The target is a bacterial N-acetyltransferase of the GNAT family, enzymes that typically transfer an acetyl group from acetyl-CoA to an amine. The site spans helices, strands and loops, mixing hydrophobic side chains with acidic ones.

Target sequence: MPRQYFLHDDKVALRPLEDSDAALLCDWVNDQAVLLYLGIPGRLTDGQELEWIAAMRSSQRDVVLGIVDRSDNALVGTVGIHLINRTDSNAMYGIMLGDKERWSKGIGTAAGMLACDYAFNSLNLHRLHLSVAAFNPRGTKSYEKIGFRHEGSMQQHIYKQGSYHDVLFMGLLRDDFNASHAEWRKQQQERYGMDAGLE

The binder is a 119-residue nanobody, numbered sequentially rather than by an antibody scheme.

Starting design: QVQLAETGGGLVQPGGARTLSCAASESILSSFIVGWYRQAPGKPRELVAEISLLGKLTYGDSLKGRFTISRDNAANTVNLQMNNLAPEDTALYYCNAKKRFPSVRLDYWGQGTQVTVSS

Predicted complex (target, then binder):
């Protein structure tokens, strides 16, 4: 039987991270191909990942969830809403697909839709923002499909593979997300039994 | 954006003590790895102490025992207690806060607070 999901659609599900996920997370953040697109240093231990999972579980400013591919119930990545600012109703969005076999199959976009909808419409946030390396067109295109728009850049801000690269900033407002994805949101509300008053 | 503020610097006598405090513009330090660094004139910046997310402590060489880092989550501060100060401890002391996401690194620095130990 499948695990209870926090959020799901037909393609992906989001669930809390568990201590048993630490070894797989550690493998991902130490994989050089995955690290290319991440802003972390690598060389992390299982103990450091356990500490991070525990800290995120107790955080009042972060929501972190594991991404499950529903085709085989495998944990394939993480998604997060970070630096939640309750006064100004904004937060930072982040995603990592650690399982490279799942890249370019729409999983990141599907997970992002679920996470952004939760941030806007359950956490009552007004705005989400993110940064992304300019050499990551897969990430950038996925964010654009969710509705994120370019807001600026830092020139030659990061050094990777012998070159300096720009870091792009993107943002998304709740009202724009809800308007652009109204039909998708209606389907999600029907999935959770919330559709009685929304037709 | 997050802004860090250091307090507690000033002039101190040899053998004296000081507590430095680092505060953020938002109540977020409990989810950051926080460290104290120092830089004396003409020398590179060096780690003084760091506290991990769950409270593991790391100290710069030869500073353990004299310097103690701690979190005060109720006050949203990270403090550096410095004891038995000597002229060699004269430096600009900086607070640093790091937060790891899977896709991005945040790394914030304060402007620093001067500690001067009279010779």
């Amino acid at each position: 039987m499948p695990r209870q999901y926090f959020l799901h659609d037909d393609k992906v599900a989001l669930r809390p991270l568990e201590d048993s996920d630490a070894a797989l997370l550690c493998d991902w953040v130490n994989d050089q191909a995955v690290l290319l697109y991440l802003g972390i240093p690598g060389r992390l231990t299982d103990g450091q990942e356990l500490e991070w999972i525990a800290a995120m579980r107790s955080s009042q400013r972060d929501v972190v969830l594991g991404i499950v591919d529903r085709s085989d119930n495998a944990l394939v990545g993480t998604v997060g809403i970070h630096l939640i600012n309750r006064t100004d109703s904004n937060a930072m969005y982040g995603i990592m697909l650690g399982d490279k076999e799942r890249w370019s199959k729409g999983i990141g976009t599907a997970a992002g839709m679920l996470a952004c909808d939760y941030a806007f419409n359950s956490l009552n946030l007004h705005r989400l923002h993110l940064s992304v390396a300019a050499f990551n067109p897969r990430g950038t295109k996925s964010y654009e499909k969710i509705g994120f728009r370019h807001e600026g850049s830092m020139q030659q801000h990061i050094y990777k593979q012998g070159s300096y690269h720009d870091v792009l900033f993107m943002g998304l407002l709740r009202d724009d997300f809800n308007a652009s994805h109204a039909e998708w949101r209606k389907q999600q509300q029907e999935r959770y039994g919330m559709d009685a008053g929304l037709e | 954006q997050v802004q860090l503020a250091e307090t507690g610097g000033g002039l101190v006598q040899p053998g004296g003590a000081r507590t430095l405090s680092c505060a953020a513009s938002e109540s977020i330090l409990s989810s950051f790895i926080v460290g104290w660094y120092r830089q004396a004139p003409g020398k590179p910046r060096e780690l003084v102490a760091e506290i991990s997310l769950l409270g593991k402590l790391t100290y710069g060489d030869s500073l353990k025992g004299r310097f103690t880092i701690s979190r005060d989550n109720a006050a949203n501060t990270v403090n550096l207690q410095m004891n038995n100060l000597a002229p060699e401890d004269t430096a600009l002391y900086y607070c640093n806060a790091k937060k790891r996401f899977p896709s991005v690194r945040l790394d914030y620095w304060g402007q620093g607070t001067q500690v001067t130990v009279s010779s």

At the start, the binder's CDR1 rests against target Arg61 and Leu83, CDR2 meets the helix bearing Glu51 and Trp52, and CDR3 reaches Glu49, Trp52, Asp62, His82 and Met92. All structures and outcomes here are computed predictions about the interface, not measurements.

Given S31P and F32I together, the model expects diminished binding and finds no reliable pose. In CDR1, Ser31 only grazes target Ser59 and Asp62, while Phe32 lies against target Leu83. Proline could constrain the loop, and isoleucine lacks the aromatic face, but this trial cannot separate their effects.

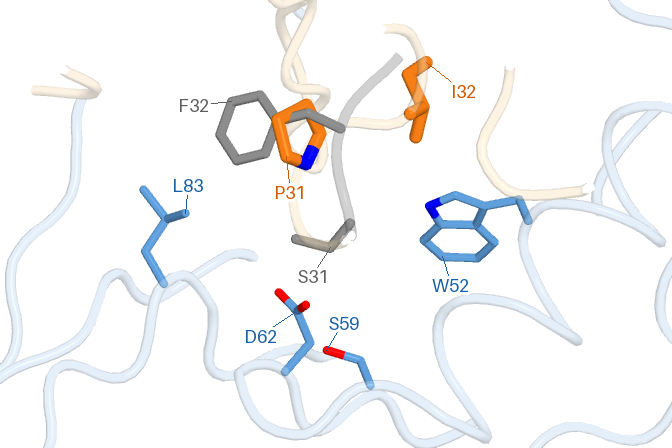
S31P and F32I overlaid on the earlier pose near target Ser59, Asp62 and Leu83, with old side chains gray, new ones orange and target residues blue. These views use one predicted model apiece and draw its polar contacts as dashes; the discussion ignores those that don't recur across predictions.

With R100M and L106F, predicted binding is weaker than for the current lead, again without a trustworthy pose. In CDR3, Arg100 forms a salt bridge with target Glu49 and lies against Ile40 and Trp52, while Leu106 touches target Leu83. Methionine cannot supply that charge, though the bulkier phenylalanine may also contribute.

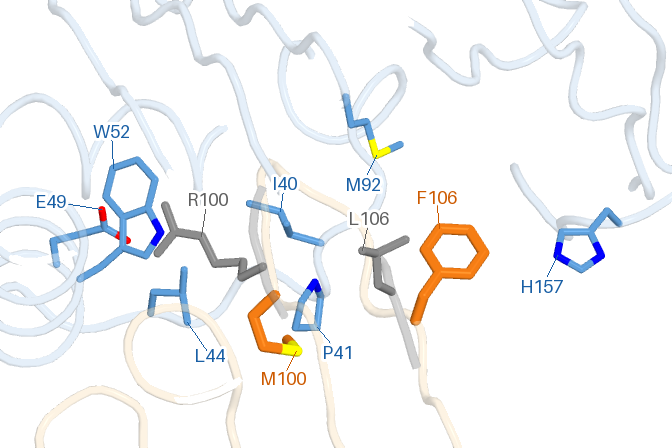
R100M and L106F overlaid on the earlier pose, with target Ile40, Glu49, Trp52 and Met92.

For S52V, the model expects binding to fall, and it cannot place the nanobody with confidence. Ser52 in CDR2 hydrogen-bonds to target Glu51. Valine has no hydroxyl, so it probably leaves that carboxylate without a partner.

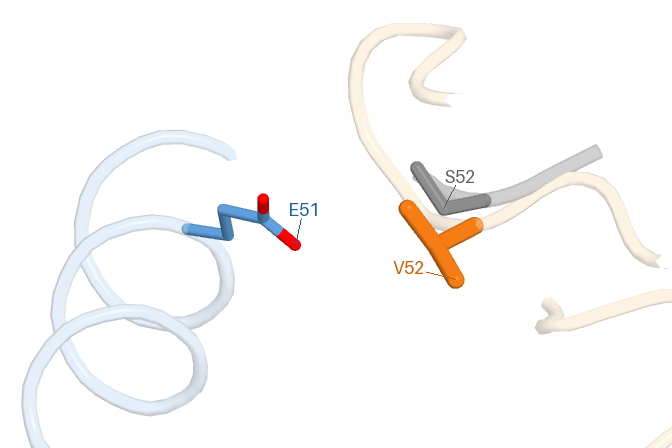
S52V beside target Glu51.

Given V104G, predicted binding improves, and this becomes the current lead. Val104 in CDR3 merely brushes target Gly39, Met92 and Ser131, and glycine likewise only brushes Gly39 and Ile40. The gains lie next door: binder Ser103 makes a backbone hydrogen bond with target Gly39, and binder Pro102 reaches target Val79, although binder Phe101 leaves target Leu83. Glycine's small size and flexibility may let the loop settle.

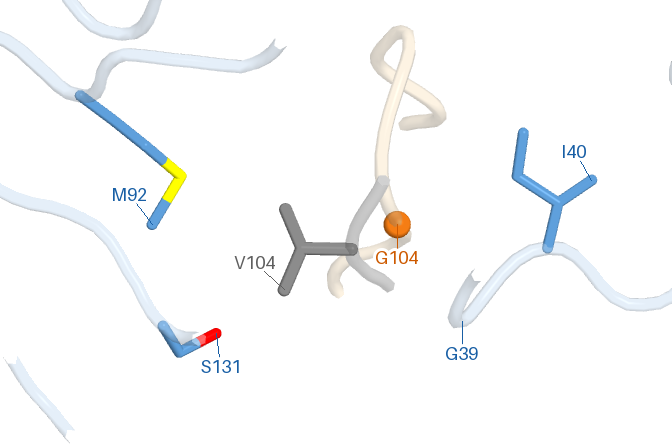
V104G with target Gly39, Ile40, Met92 and Ser131.

With K99H, binding is predicted to be stronger, and the substitution joins the current lead. Lys99 in CDR3 forms a salt bridge with target Asp62 and touches Leu83. Histidine keeps Leu83, adds Met56, and hydrogen-bonds to both Asp62 and His82, so a polar ring seems to suit this mixed surface. Binder Pro102 and Leu106 gain target Gly80 and Met92 respectively, while binder Arg100 loses target Leu44.

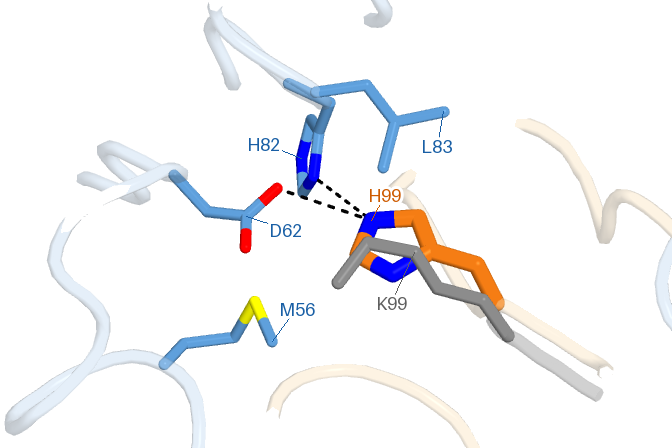
K99H with target Met56, Asp62, His82 and Leu83.

For G104F, the model expects binding to drop. The ring presses on target Gly39, which glycine hardly touches, but binder His99 loses its hydrogen bond to target His82, and binder Pro102 leaves target Gly80. The added bulk appears to disturb more useful contacts along CDR3.

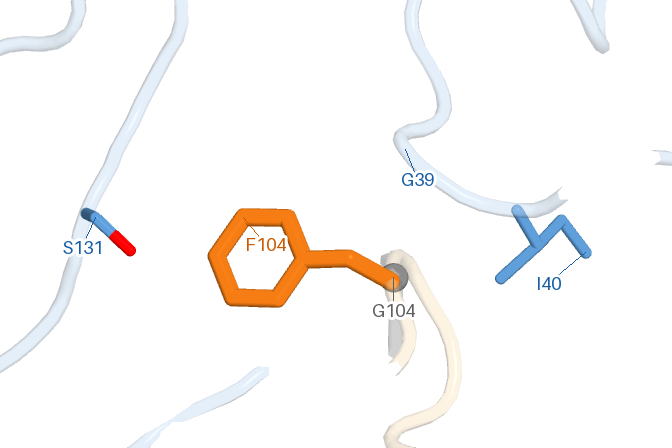
G104F with target Gly39, Ile40 and Ser131.

Given S31L, predicted binding is essentially unaltered, and the current lead keeps serine. By now binder Ser31 hydrogen-bonds to target Asp62, whereas leucine lies against target Arg61 and Leu83. The polar bond and the packing seem to be a roughly even trade.

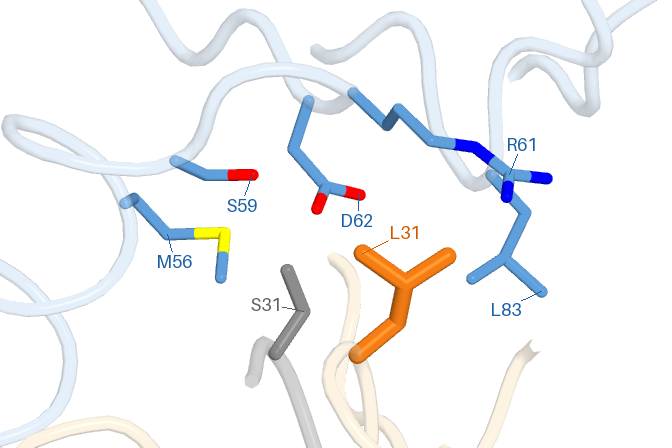
S31L with target Arg61, Asp62 and Leu83.

With G104I, predicted binding comes out far weaker than for the current lead. Isoleucine reaches target Ser131, Ile158 and Val167, and binder Ser103 gains a bond to the Ser131 backbone. However, binder His99 loses its bond to target His82, binder Arg100 loses its backbone bond to target Trp52, and binder Pro102 also leaves Trp52. Valine, phenylalanine and isoleucine all trail glycine here, suggesting that a side chain displaces the loop.

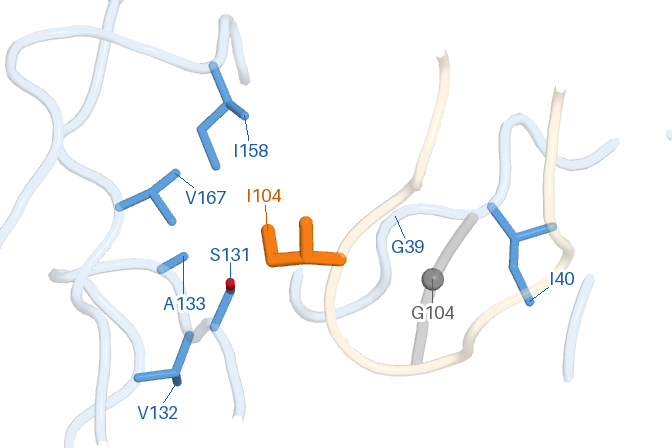
G104I with target Gly39, Ser131, Ile158 and Val167.

For F32I, now on its own, the model expects binding to decline. Binder Phe32 covers target Leu83, but isoleucine finds no consistent partner. The hydrogen bonds from binder Ser31 to target Asp62 and from binder His99 to target His82 also vanish, so the ring may brace both loops.

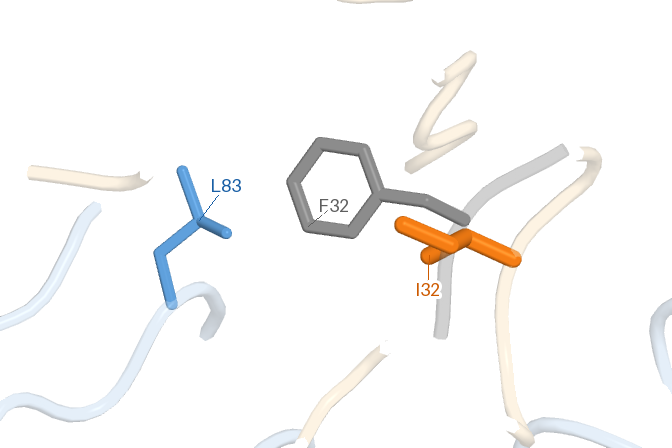
F32I beside target Leu83.

Given S27G and L53I together, the model expects improved binding, and both enter the current lead. Position 27 in CDR1 only skims target Arg61, as either serine or glycine. In CDR2, Leu53 touches target Glu51, Trp52 and Ala55, while isoleucine keeps just Ala55. These contacts do not explain the gain, and neither substitution can take the credit alone.

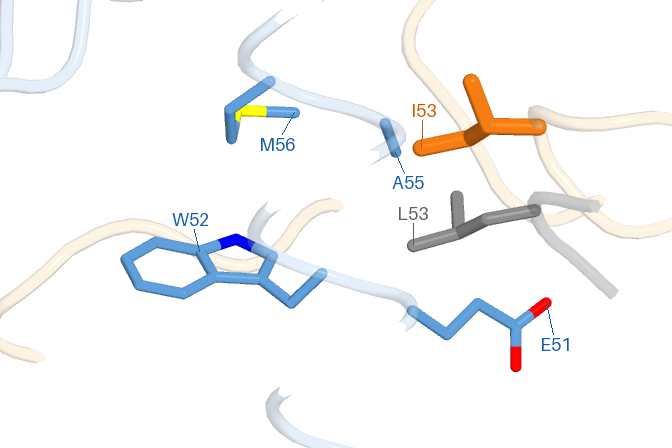
L53I with target Glu51, Trp52 and Ala55.

With R100K, predicted binding is much weaker. Lysine retains arginine's salt bridge to target Glu49, along with the backbone bond and packing at target Trp52. Elsewhere, binder Leu54 moves from target Ala54 and Ala55 to Glu51, and binder Pro102 loses target Gly80. The local contacts hardly account for so large a drop, but arginine's broad, flat guanidinium may position the loop in a way that charge alone cannot.

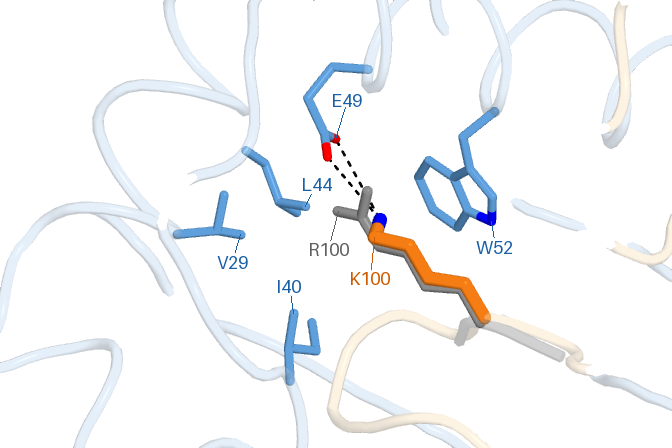
R100K with target Ile40, Glu49 and Trp52.

For P102S, the model expects binding to fall sharply. Pro102 in CDR3 nestles among target Trp52, Thr78, Val79, Gly80, His82, Gly94 and Ile95. Serine adds hydrogen bonds to Gly80 and His82 but keeps only the packing on Val79 and Gly94. Binder Ser31 loses target Asp62, and binder Leu54 again shifts to target Glu51. The new bonds apparently cannot replace a snug, rigid ring.

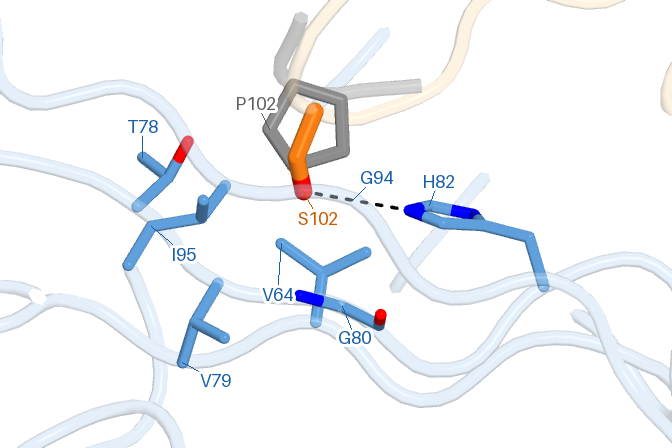
P102S with target Val79, Gly80, His82 and Gly94.

Given L54Y and H99V, predicted binding is greatly diminished, and no dependable pose emerges. Binder Leu54 sits on target Ala54 and Ala55, where tyrosine may be too large. Valine cannot reproduce the hydrogen bonds from binder His99 to target Asp62 and His82. Either change, or both, could be responsible.

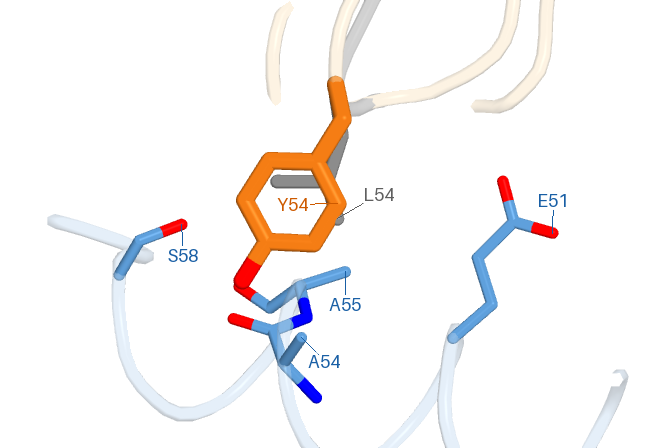
L54Y overlaid on the earlier pose, with target Glu51, Ala54, Ala55 and Ser58.

With S103I, binding is predicted to be far weaker, and the pose is uncertain. Ser103 in CDR3 bonds to target Gly39 from backbone to backbone. Isoleucine could make that bond in principle, so its branched bulk may instead prevent the close approach required.

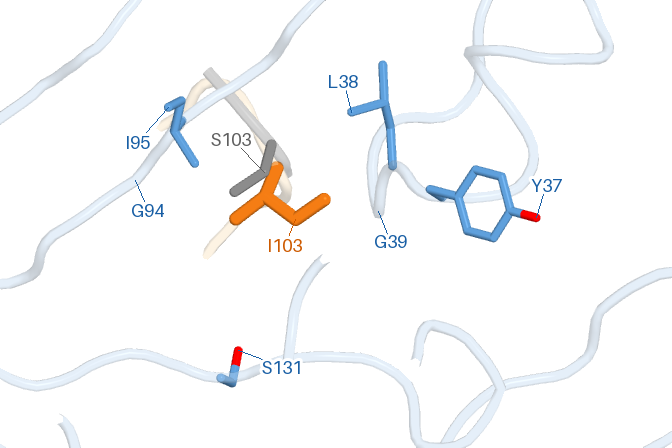
S103I with target Tyr37, Leu38 and Gly39.

For P102Y, the model expects a steep fall in binding. Tyrosine keeps proline's contacts with target Trp52 and Thr78, adds Val29, Ile40 and Met96, and hydrogen-bonds to Glu49 and the Gly39 backbone. But it abandons target Val79, Gly80, His82, Gly94 and Ile95. Binder Leu106 gains target Leu83, while binder Ser31 loses target Asp62 and binder His99 loses target His82. As with serine, the loss of proline's particular shape seems to outweigh the new contacts.

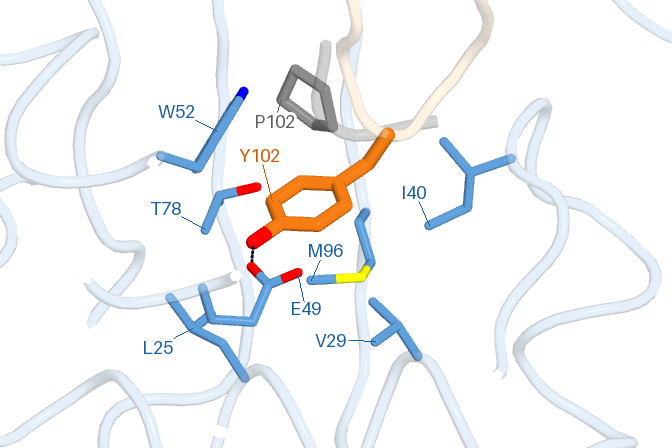
P102Y with target Val29, Ile40, Glu49, Trp52 and Met96.

The best design overall carries S27G, L53I, K99H and V104G. Its modelled interface is confident, and it is predicted to bind far better than the starting design.

Final design: QVQLAETGGGLVQPGGARTLSCAASEGILSSFIVGWYRQAPGKPRELVAEISILGKLTYGDSLKGRFTISRDNAANTVNLQMNNLAPEDTALYYCNAKHRFPSGRLDYWGQGTQVTVSS

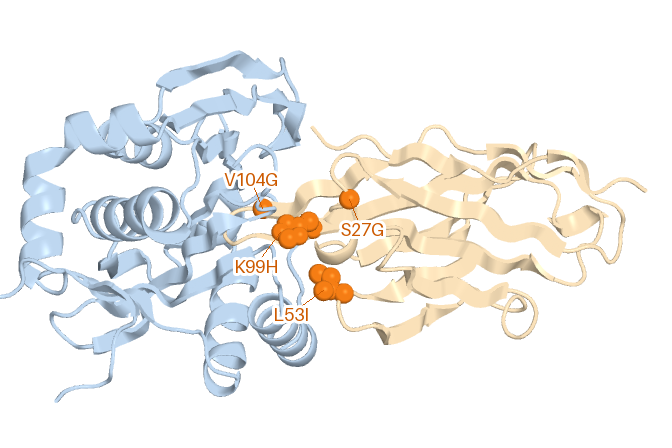
The final complex, with the target pale blue, the binder pale orange and the side chains that differ from the start shown as orange spheres.

The predictions favor an interface carried by a closely fitted CDR3. They call for histidine at binder position 99, bridging target Asp62 and His82; arginine at 100, engaging target Glu49 and Trp52; and proline at 102, seated between target Trp52 and the strands. A small serine at 103 and glycine at 104 appear to let the backbone meet target Gly39. Binder Phe101 and Leu106 cover target Met92, though neither is tested alone.

In the other loops, the predictions favor an aromatic ring at binder position 32 against target Leu83, and a hydroxyl at 52 for target Glu51. Aliphatic residues at 53 and 54 fit beside target Ala54 and Ala55, on less direct evidence, and binder position 31 accepts serine or leucine. They argue against bulk at 103 or 104, replacing Pro102, and treating lysine as equivalent to Arg100. Above all, they disfavor new contacts that come at the cost of the existing network around target Trp52, Asp62 and His82.